# Designing a minibinder for the STAS domain of Rv1739c

Target sequence: DYPQAKRVPGLVVYRYDAPLCFANAEDFRRRALTVVDQDPGQVEWFVLNAESNVEVDLTALDALDQLRTELLRRGIVFAMARVKQDLRESLRAASLLDKIGEDHIFMTLPTAVQAF

Starting binder sequence: SPPGEMTEKVYTDENGRKVIELEIDGMTIWIIGDTVYMLVNAKNVMELTKDELLDMYEDYKEEAPEVYEKIVKAAQ

Predicted structure:
Amino acid sequence: DYPQAKRVPGLVVYRYDAPLCFANAEDFRRRALTVVDQDPGQVEWFVLNAESNVEVDLTALDALDQLRTELLRRGIVFAMARVKQDLRESLRAASLLDKIGEDHIFMTLPTAVQAF
Amino acid sequence: SPPGEMTEKVYTDENGRKVIELEIDGMTIWIIGDTVYMLVNAKNVMELTKDELLDMYEDYKEEAPEVYEKIVKAAQ
């Protein structure tokens, strides 16, 4: 629909529009992987736009780690954008911040796009 | 679709780069230096030049001239 614009190959951005908590964690993981599976090219980075996911519970943190692990198995970088301080500290407390890598945690979405 | 409302945010990202963020007709556009990115359907990132951005919104010259002028200014 936009012939003058070229898709940035290998970059998928995803936003989960429901609370990320125990009630939705499996749905989140399944939908995220479906987006990757349905991409017509070879995905290199999956960037979770976390603007709606400020407070997450332990089940949600586990789902994030499971998603990260599966993406890594596929050779796909898991990154996060719009990660506010409270979520960042939850990731640190759950030992996920180091697993994701602080160089893949971004305050804004365009910063993540440019890092890719 | 008819032209929608446009909003504009200008901010500095965590790397010190100026970002002009436009929301037009449900589409997010980032102008960062000489590069323009467009987020389509909340997942597809597209890259274009400033000239290509203006070409994309050419019809706004007639249909929504106030919005078009803001896009032109943002692209300068």

The target is the STAS domain of Rv1739c, a probable sulfate transporter from Mycobacterium tuberculosis. The 76-residue binder pairs its strand 5 with the backbone of target K6, V8 and V13. Other binder residues surround target Y2 and meet the target stretch from M107 to Q114.

All structures and binding outcomes here are computed, not measured. Each round makes substitutions in the baseline, the best design so far.

## Round 1: L48V

Q: Binder L48, on strand 5, rests against target A5. Might the L48V variant be expected to bind more poorly?

A: No; predicted binding is similar, and the baseline stays. Valine still reaches target A5, so a shorter hydrophobic side chain seems sufficient.

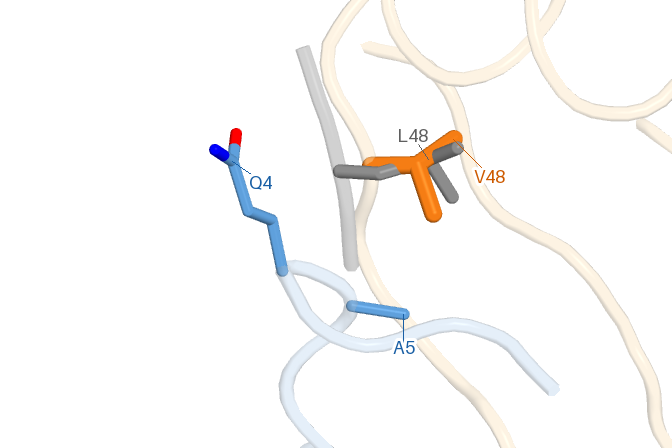
L48V beside target Q4 and A5, with the old side chain gray, the new one orange and target residues blue. In every panel, a dashed line is a polar contact in that particular model; the text counts only contacts that most of the models share.

## Round 2: N44D

Q: Binder N44, on strand 5, grazes target R7. If we introduce N44D, should we expect the binder to improve?

A: No, expect no meaningful change. Aspartate forms a salt bridge with target R7, but binder K43 loses its backbone hydrogen bond to target V13, possibly offsetting the gain.

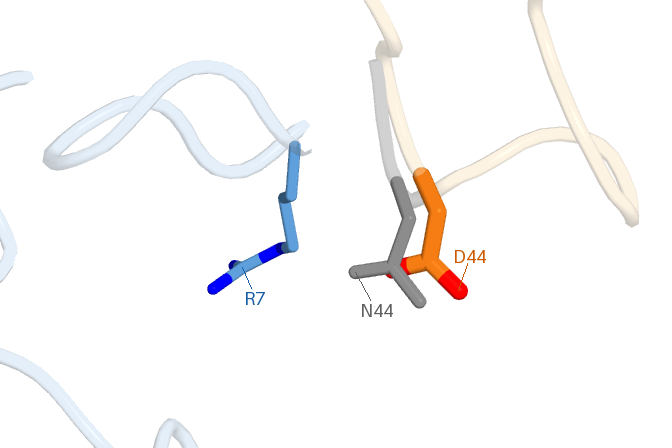
N44D beside target R7.

## Round 3: Y11W, E14L and E52W

Q: Binder Y11 (strand 1) touches target T108, and binder E52 (helix 1) touches target Q4. Binder E14, in a loop, hydrogen-bonds to target T111 and the backbone of M107 and T108. Is the Y11W, E14L and E52W variant predicted to bind more strongly?

A: No, it is predicted to bind far more weakly, with no reliable placement on the target. Leucine cannot make glutamate's side-chain hydrogen bonds, though either bulky tryptophan could also contribute.

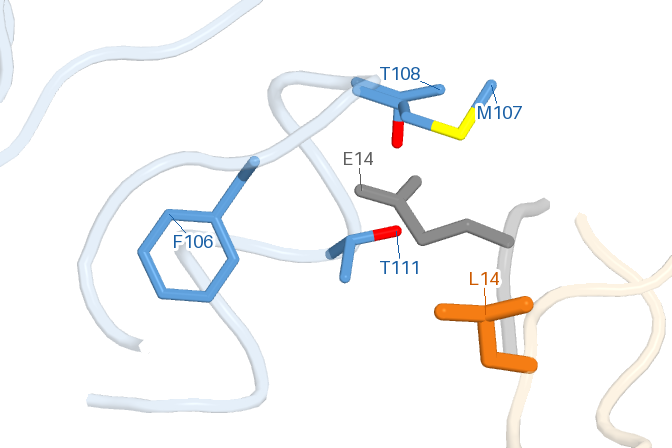
E14L with target F106, M107, T108 and T111.

## Round 4: E47Y

Q: Binder E47, on strand 5, shares a backbone hydrogen bond with target K6. Would E47Y be worth keeping for binding purposes?

A: Not especially; modelled binding barely changes. Tyrosine keeps that bond and lies against target K6 and V8, but losses elsewhere, at target T108, V113 and Q114, may cancel the benefit.

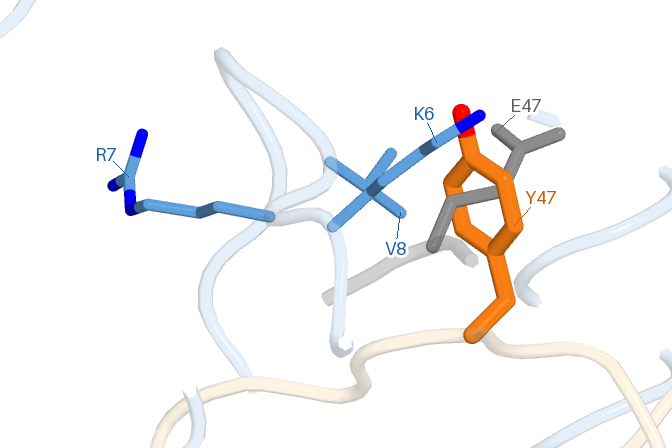
E47Y with target K6, R7 and V8.

## Round 5: D13N, Y37V and V40L

Q: Binder D13 (strand 1) brushes target T108 and T111. On binder strand 4, Y37 meets target V113 and Q114, and V40 meets target Y2. If I introduce D13N, Y37V and V40L, does predicted binding go down?

A: Yes, it drops sharply in the prediction, and the bound arrangement is uncertain. Losing the tyrosine ring may remove useful packing, but the three effects cannot be separated.

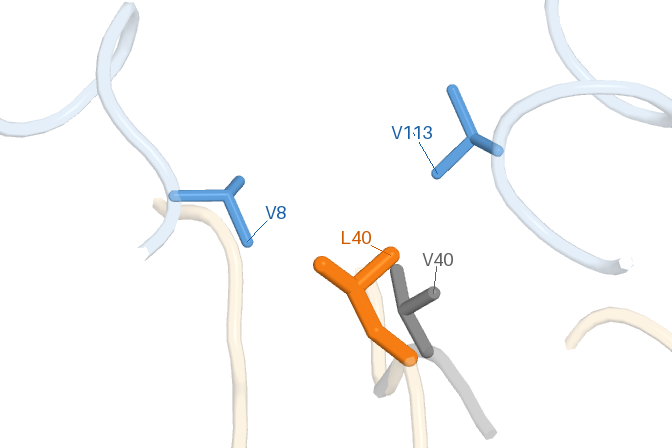
V40L near target V8 and V113, with the old binder laid onto the new pose.

## Round 6: D13H and E14T

Q: Binder D13 skims target T108 and T111, while binder E14 hydrogen-bonds to both and to target M107. Are D13H and E14T together likely to harm binding?

A: Yes, severe harm is predicted, and no dependable complex emerges. Threonine is probably too short to replace glutamate's bonds, although histidine may share the blame.

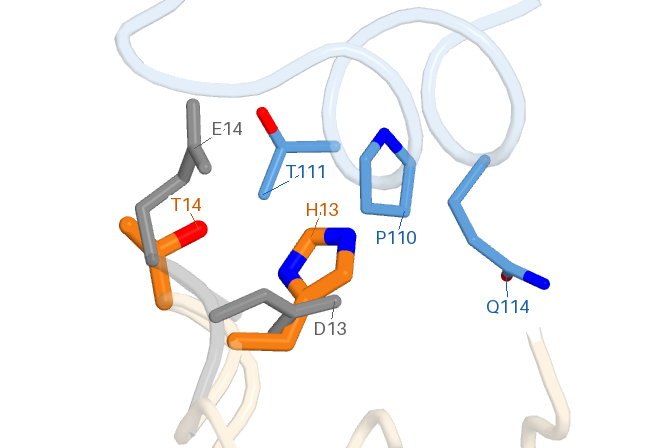
E14T and D13H near target P110, T111 and Q114, with the old binder laid onto the new pose.

## Round 7: E14V and M56N

Q: Binder E14 bonds to target M107, T108 and T111, and binder M56 (helix 1) leans on target Y2. Might a variant with E14V and M56N be expected to bind more poorly?

A: Yes, much poorer binding is expected, with no trustworthy docking. Valine's side chain cannot hydrogen-bond, and polar asparagine seems a poorer partner for an aromatic ring; either could matter.

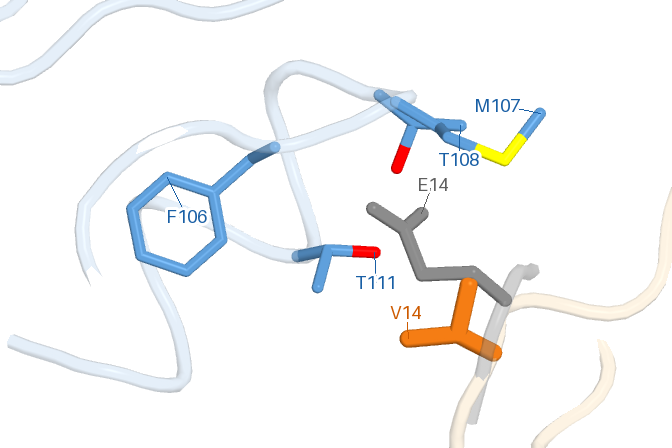
E14V with target F106, M107, T108 and T111.

## Round 8: D13H and V40M

Q: Binder D13 lightly contacts target T108 and T111, and binder V40 sits against target Y2. If we introduce D13H and V40M, should we expect improvement?

A: No, expect a steep decline. The binder's position is too uncertain for contacts to explain it. Aspartate might stabilize the adjoining loop, or methionine might crowd target Y2.

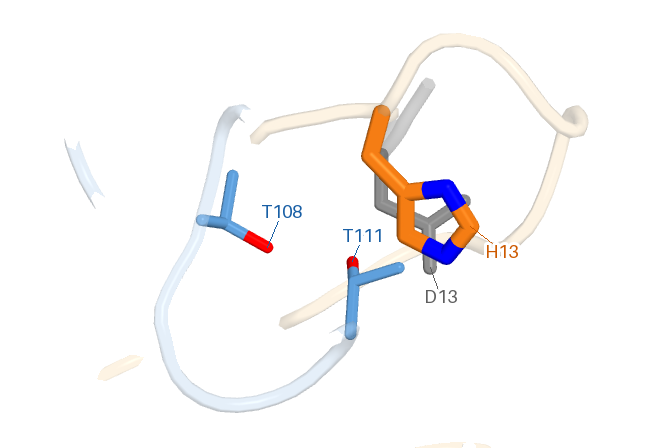
D13H with target T108 and T111.

## Round 9: K43T

Q: Binder K43, on strand 5, pairs backbone to backbone with target V13. Is the K43T variant predicted to bind more strongly?

A: Yes, stronger binding is predicted, and K43T enters the baseline. The contacts are unchanged and do not explain the gain. Threonine, being β-branched, may steady the strand for pairing.

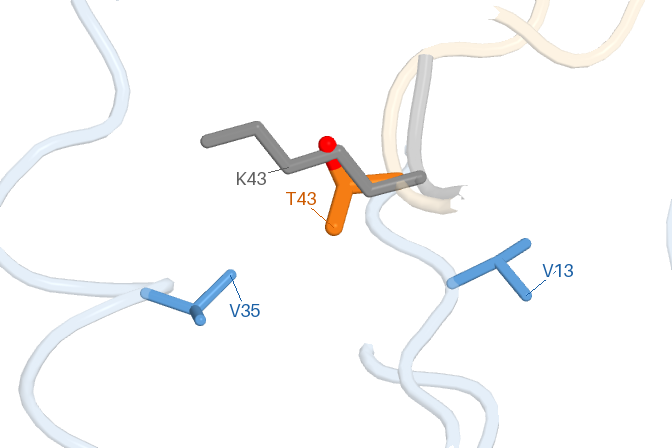
K43T with target V13 and V35.

## Round 10: T43F

Q: Binder T43 now holds the backbone bond to target V13. If T43F were adopted, would it be worth keeping?

A: No, computed binding declines, so threonine stays. Phenylalanine keeps the bond and reaches target V35, while binder V19 loses target P110. A compact side chain may fit here better than a large ring, despite the ring's added contact.

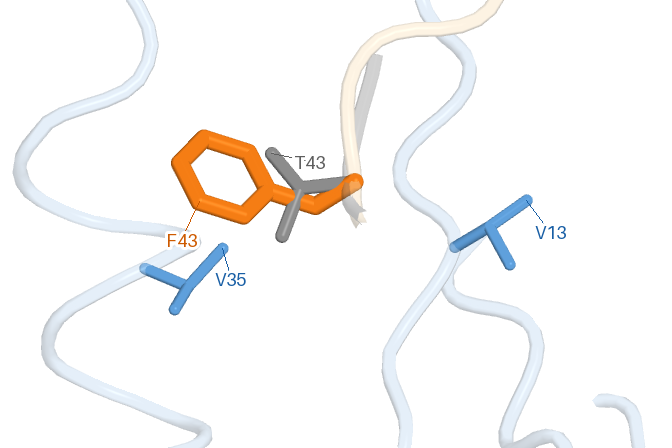
T43F with target V13 and V35.

## Round 11: M38I and M46Y

Q: Binder M38 (strand 4) touches target Y2, and binder M46 (strand 5) lies along target A5, K6 and R7. If I introduce M38I and M46Y, does predicted binding go down?

A: No, predicted binding goes up, and both join the baseline. Isoleucine has no consistent target contact, while tyrosine keeps methionine's neighbours. The ring may cover them better, or isoleucine may stabilize its strand; this round cannot distinguish the two.

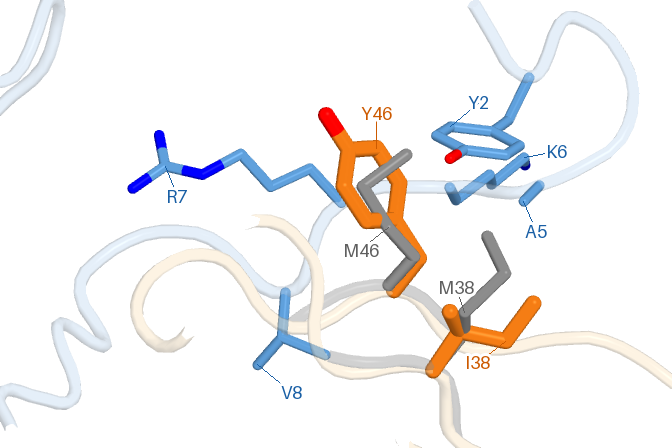
M46Y and M38I with target Y2 and A5 through V8.

## Round 12: I24V and Y46E

Q: Binder I24 (strand 2) has no lasting target contact, and binder Y46 covers target A5, K6 and R7. Are I24V and Y46E likely to be harmful?

A: Yes, they are predicted to be very harmful. Glutamate forms a salt bridge with target R7, but gives up target A5 and K6 and approaches the negative target D1. Lost packing and repulsion probably outweigh the bridge. Valine, also off the interface, might loosen the binder's fold.

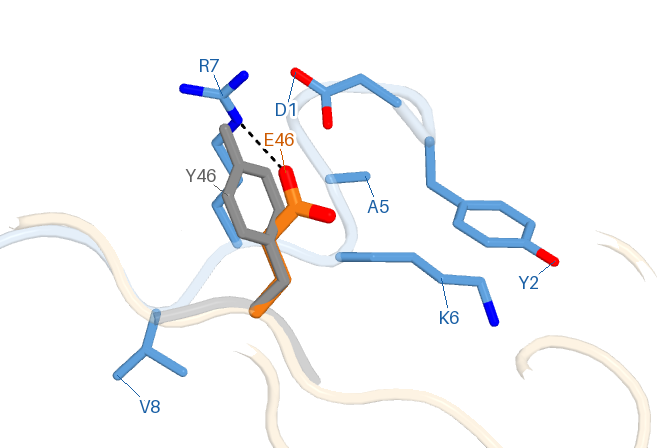
Y46E with target D1, Y2 and A5 through V8.

## Round 13: N44Q

Q: In this baseline, binder N44 hydrogen-bonds to target R7. Might the N44Q variant be expected to bind more poorly?

A: No; similar binding is expected, and the baseline stands. The longer glutamine trades the hydrogen bond for packing against target R7, apparently an even exchange.

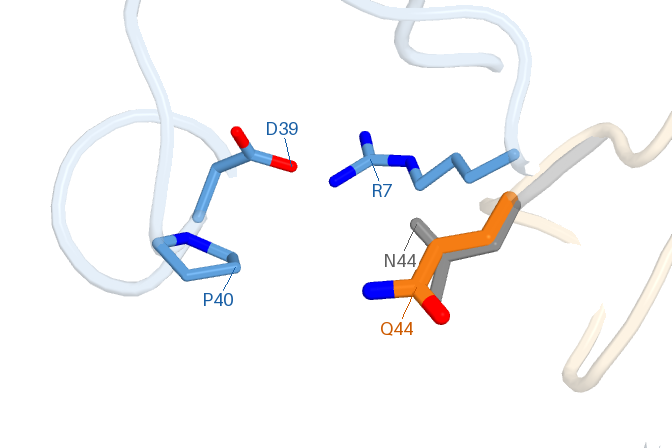
N44Q with target R7, D39 and P40.

## Round 14: N44Q, V45M and Y46M

Q: On binder strand 5, N44 bonds to target R7, V45 nestles against target V8, L11 and V113, and Y46 covers target A5 through R7. If we introduce N44Q, V45M and Y46M, should we expect improvement?

A: Yes, improvement is expected, and all three are carried forward. Binder M45 keeps the backbone bond to target V8 and gains target V13, L109 and P110, though it leaves L11. Binder Q44 only grazes target R7 and D39, and binder M46 keeps tyrosine's neighbours. Fuller hydrophobic packing at position 45 is a plausible cause, but V45M is not tested alone.

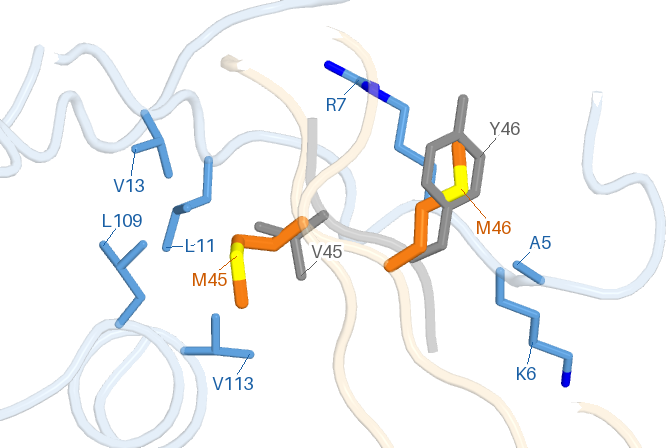
V45M and Y46M with target A5 through R7, L11, V13, L109 and V113.

## Round 15: Y11Q and M56I

Q: Binder Y11 rests on target M107 and T108, and binder M56 on target Y2. Is the variant with Y11Q and M56I predicted to bind more strongly?

A: No, the prediction is comparable, and neither is kept. Glutamine retains target T108 but not M107, and isoleucine retains target Y2. Binder D13 takes over from binder E14 in hydrogen-bonding to target T111, perhaps balancing the changes.

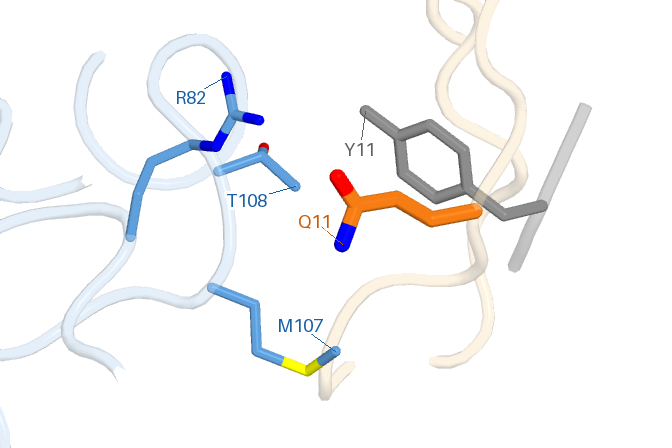
Y11Q with target R82, M107 and T108.

## Round 16: M46Y

Q: Binder M46 lies along target A5, K6 and R7. If M46Y were adopted alone, would it be worth keeping?

A: Yes, modelled binding improves, and it joins the baseline. Tyrosine meets target Y2, K6 and R7, while binder M45 gains target L11, and binder L48 and E52 gain target K6. The ring probably suits both the aromatic Y2 and the long side chains of the target's basic residues.

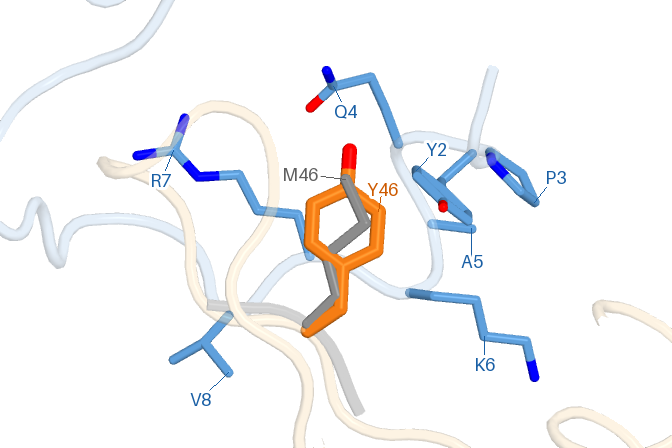
M46Y with target Y2 through V8.

## The final design

The round 16 design is the best overall. It carries M38I, K43T, N44Q, V45M and M46Y, and is predicted to bind far better than the start, with a confidently modelled interface.

Final sequence: SPPGEMTEKVYTDENGRKVIELEIDGMTIWIIGDTVYILVNATQMYELTKDELLDMYEDYKEEAPEVYEKIVKAAQ

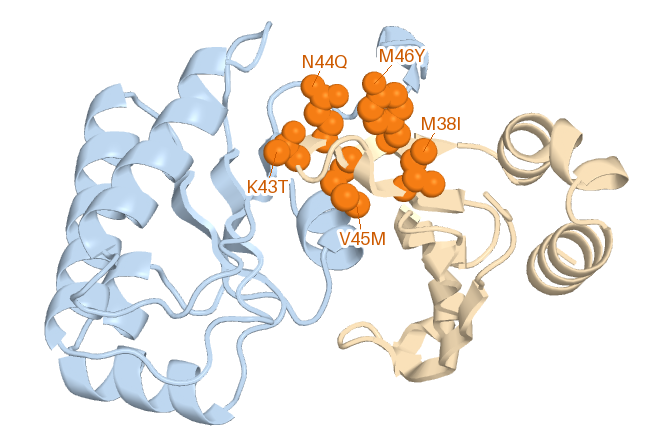
The final complex, with the target pale blue, the binder pale orange and side chains that differ from the start as orange spheres.

## What this target wants from a binder

The predictions favor a strand whose positions 43, 45 and 47 pair with the backbone of target V13, V8 and K6. Along it, they prefer threonine at 43 and tyrosine at 46, each supported by a single substitution. Methionine at 45 appears to suit the target's hydrophobic patch, though its evidence, like that for isoleucine at 38, comes from combined substitutions.

The favored design also surrounds target Y2 with hydrophobic side chains, sets binder W30 and Y37 against the target helix containing P110, and keeps binder E14 for hydrogen bonding. Binder positions 44, 47 and 48 tolerate the alternatives tried.

The predictions disfavor phenylalanine at binder position 43 and, alongside I24V, glutamate at 46. Every variant altering binder D13, E14, Y37 or V40 fares far worse, so these are best preserved, although none is changed alone.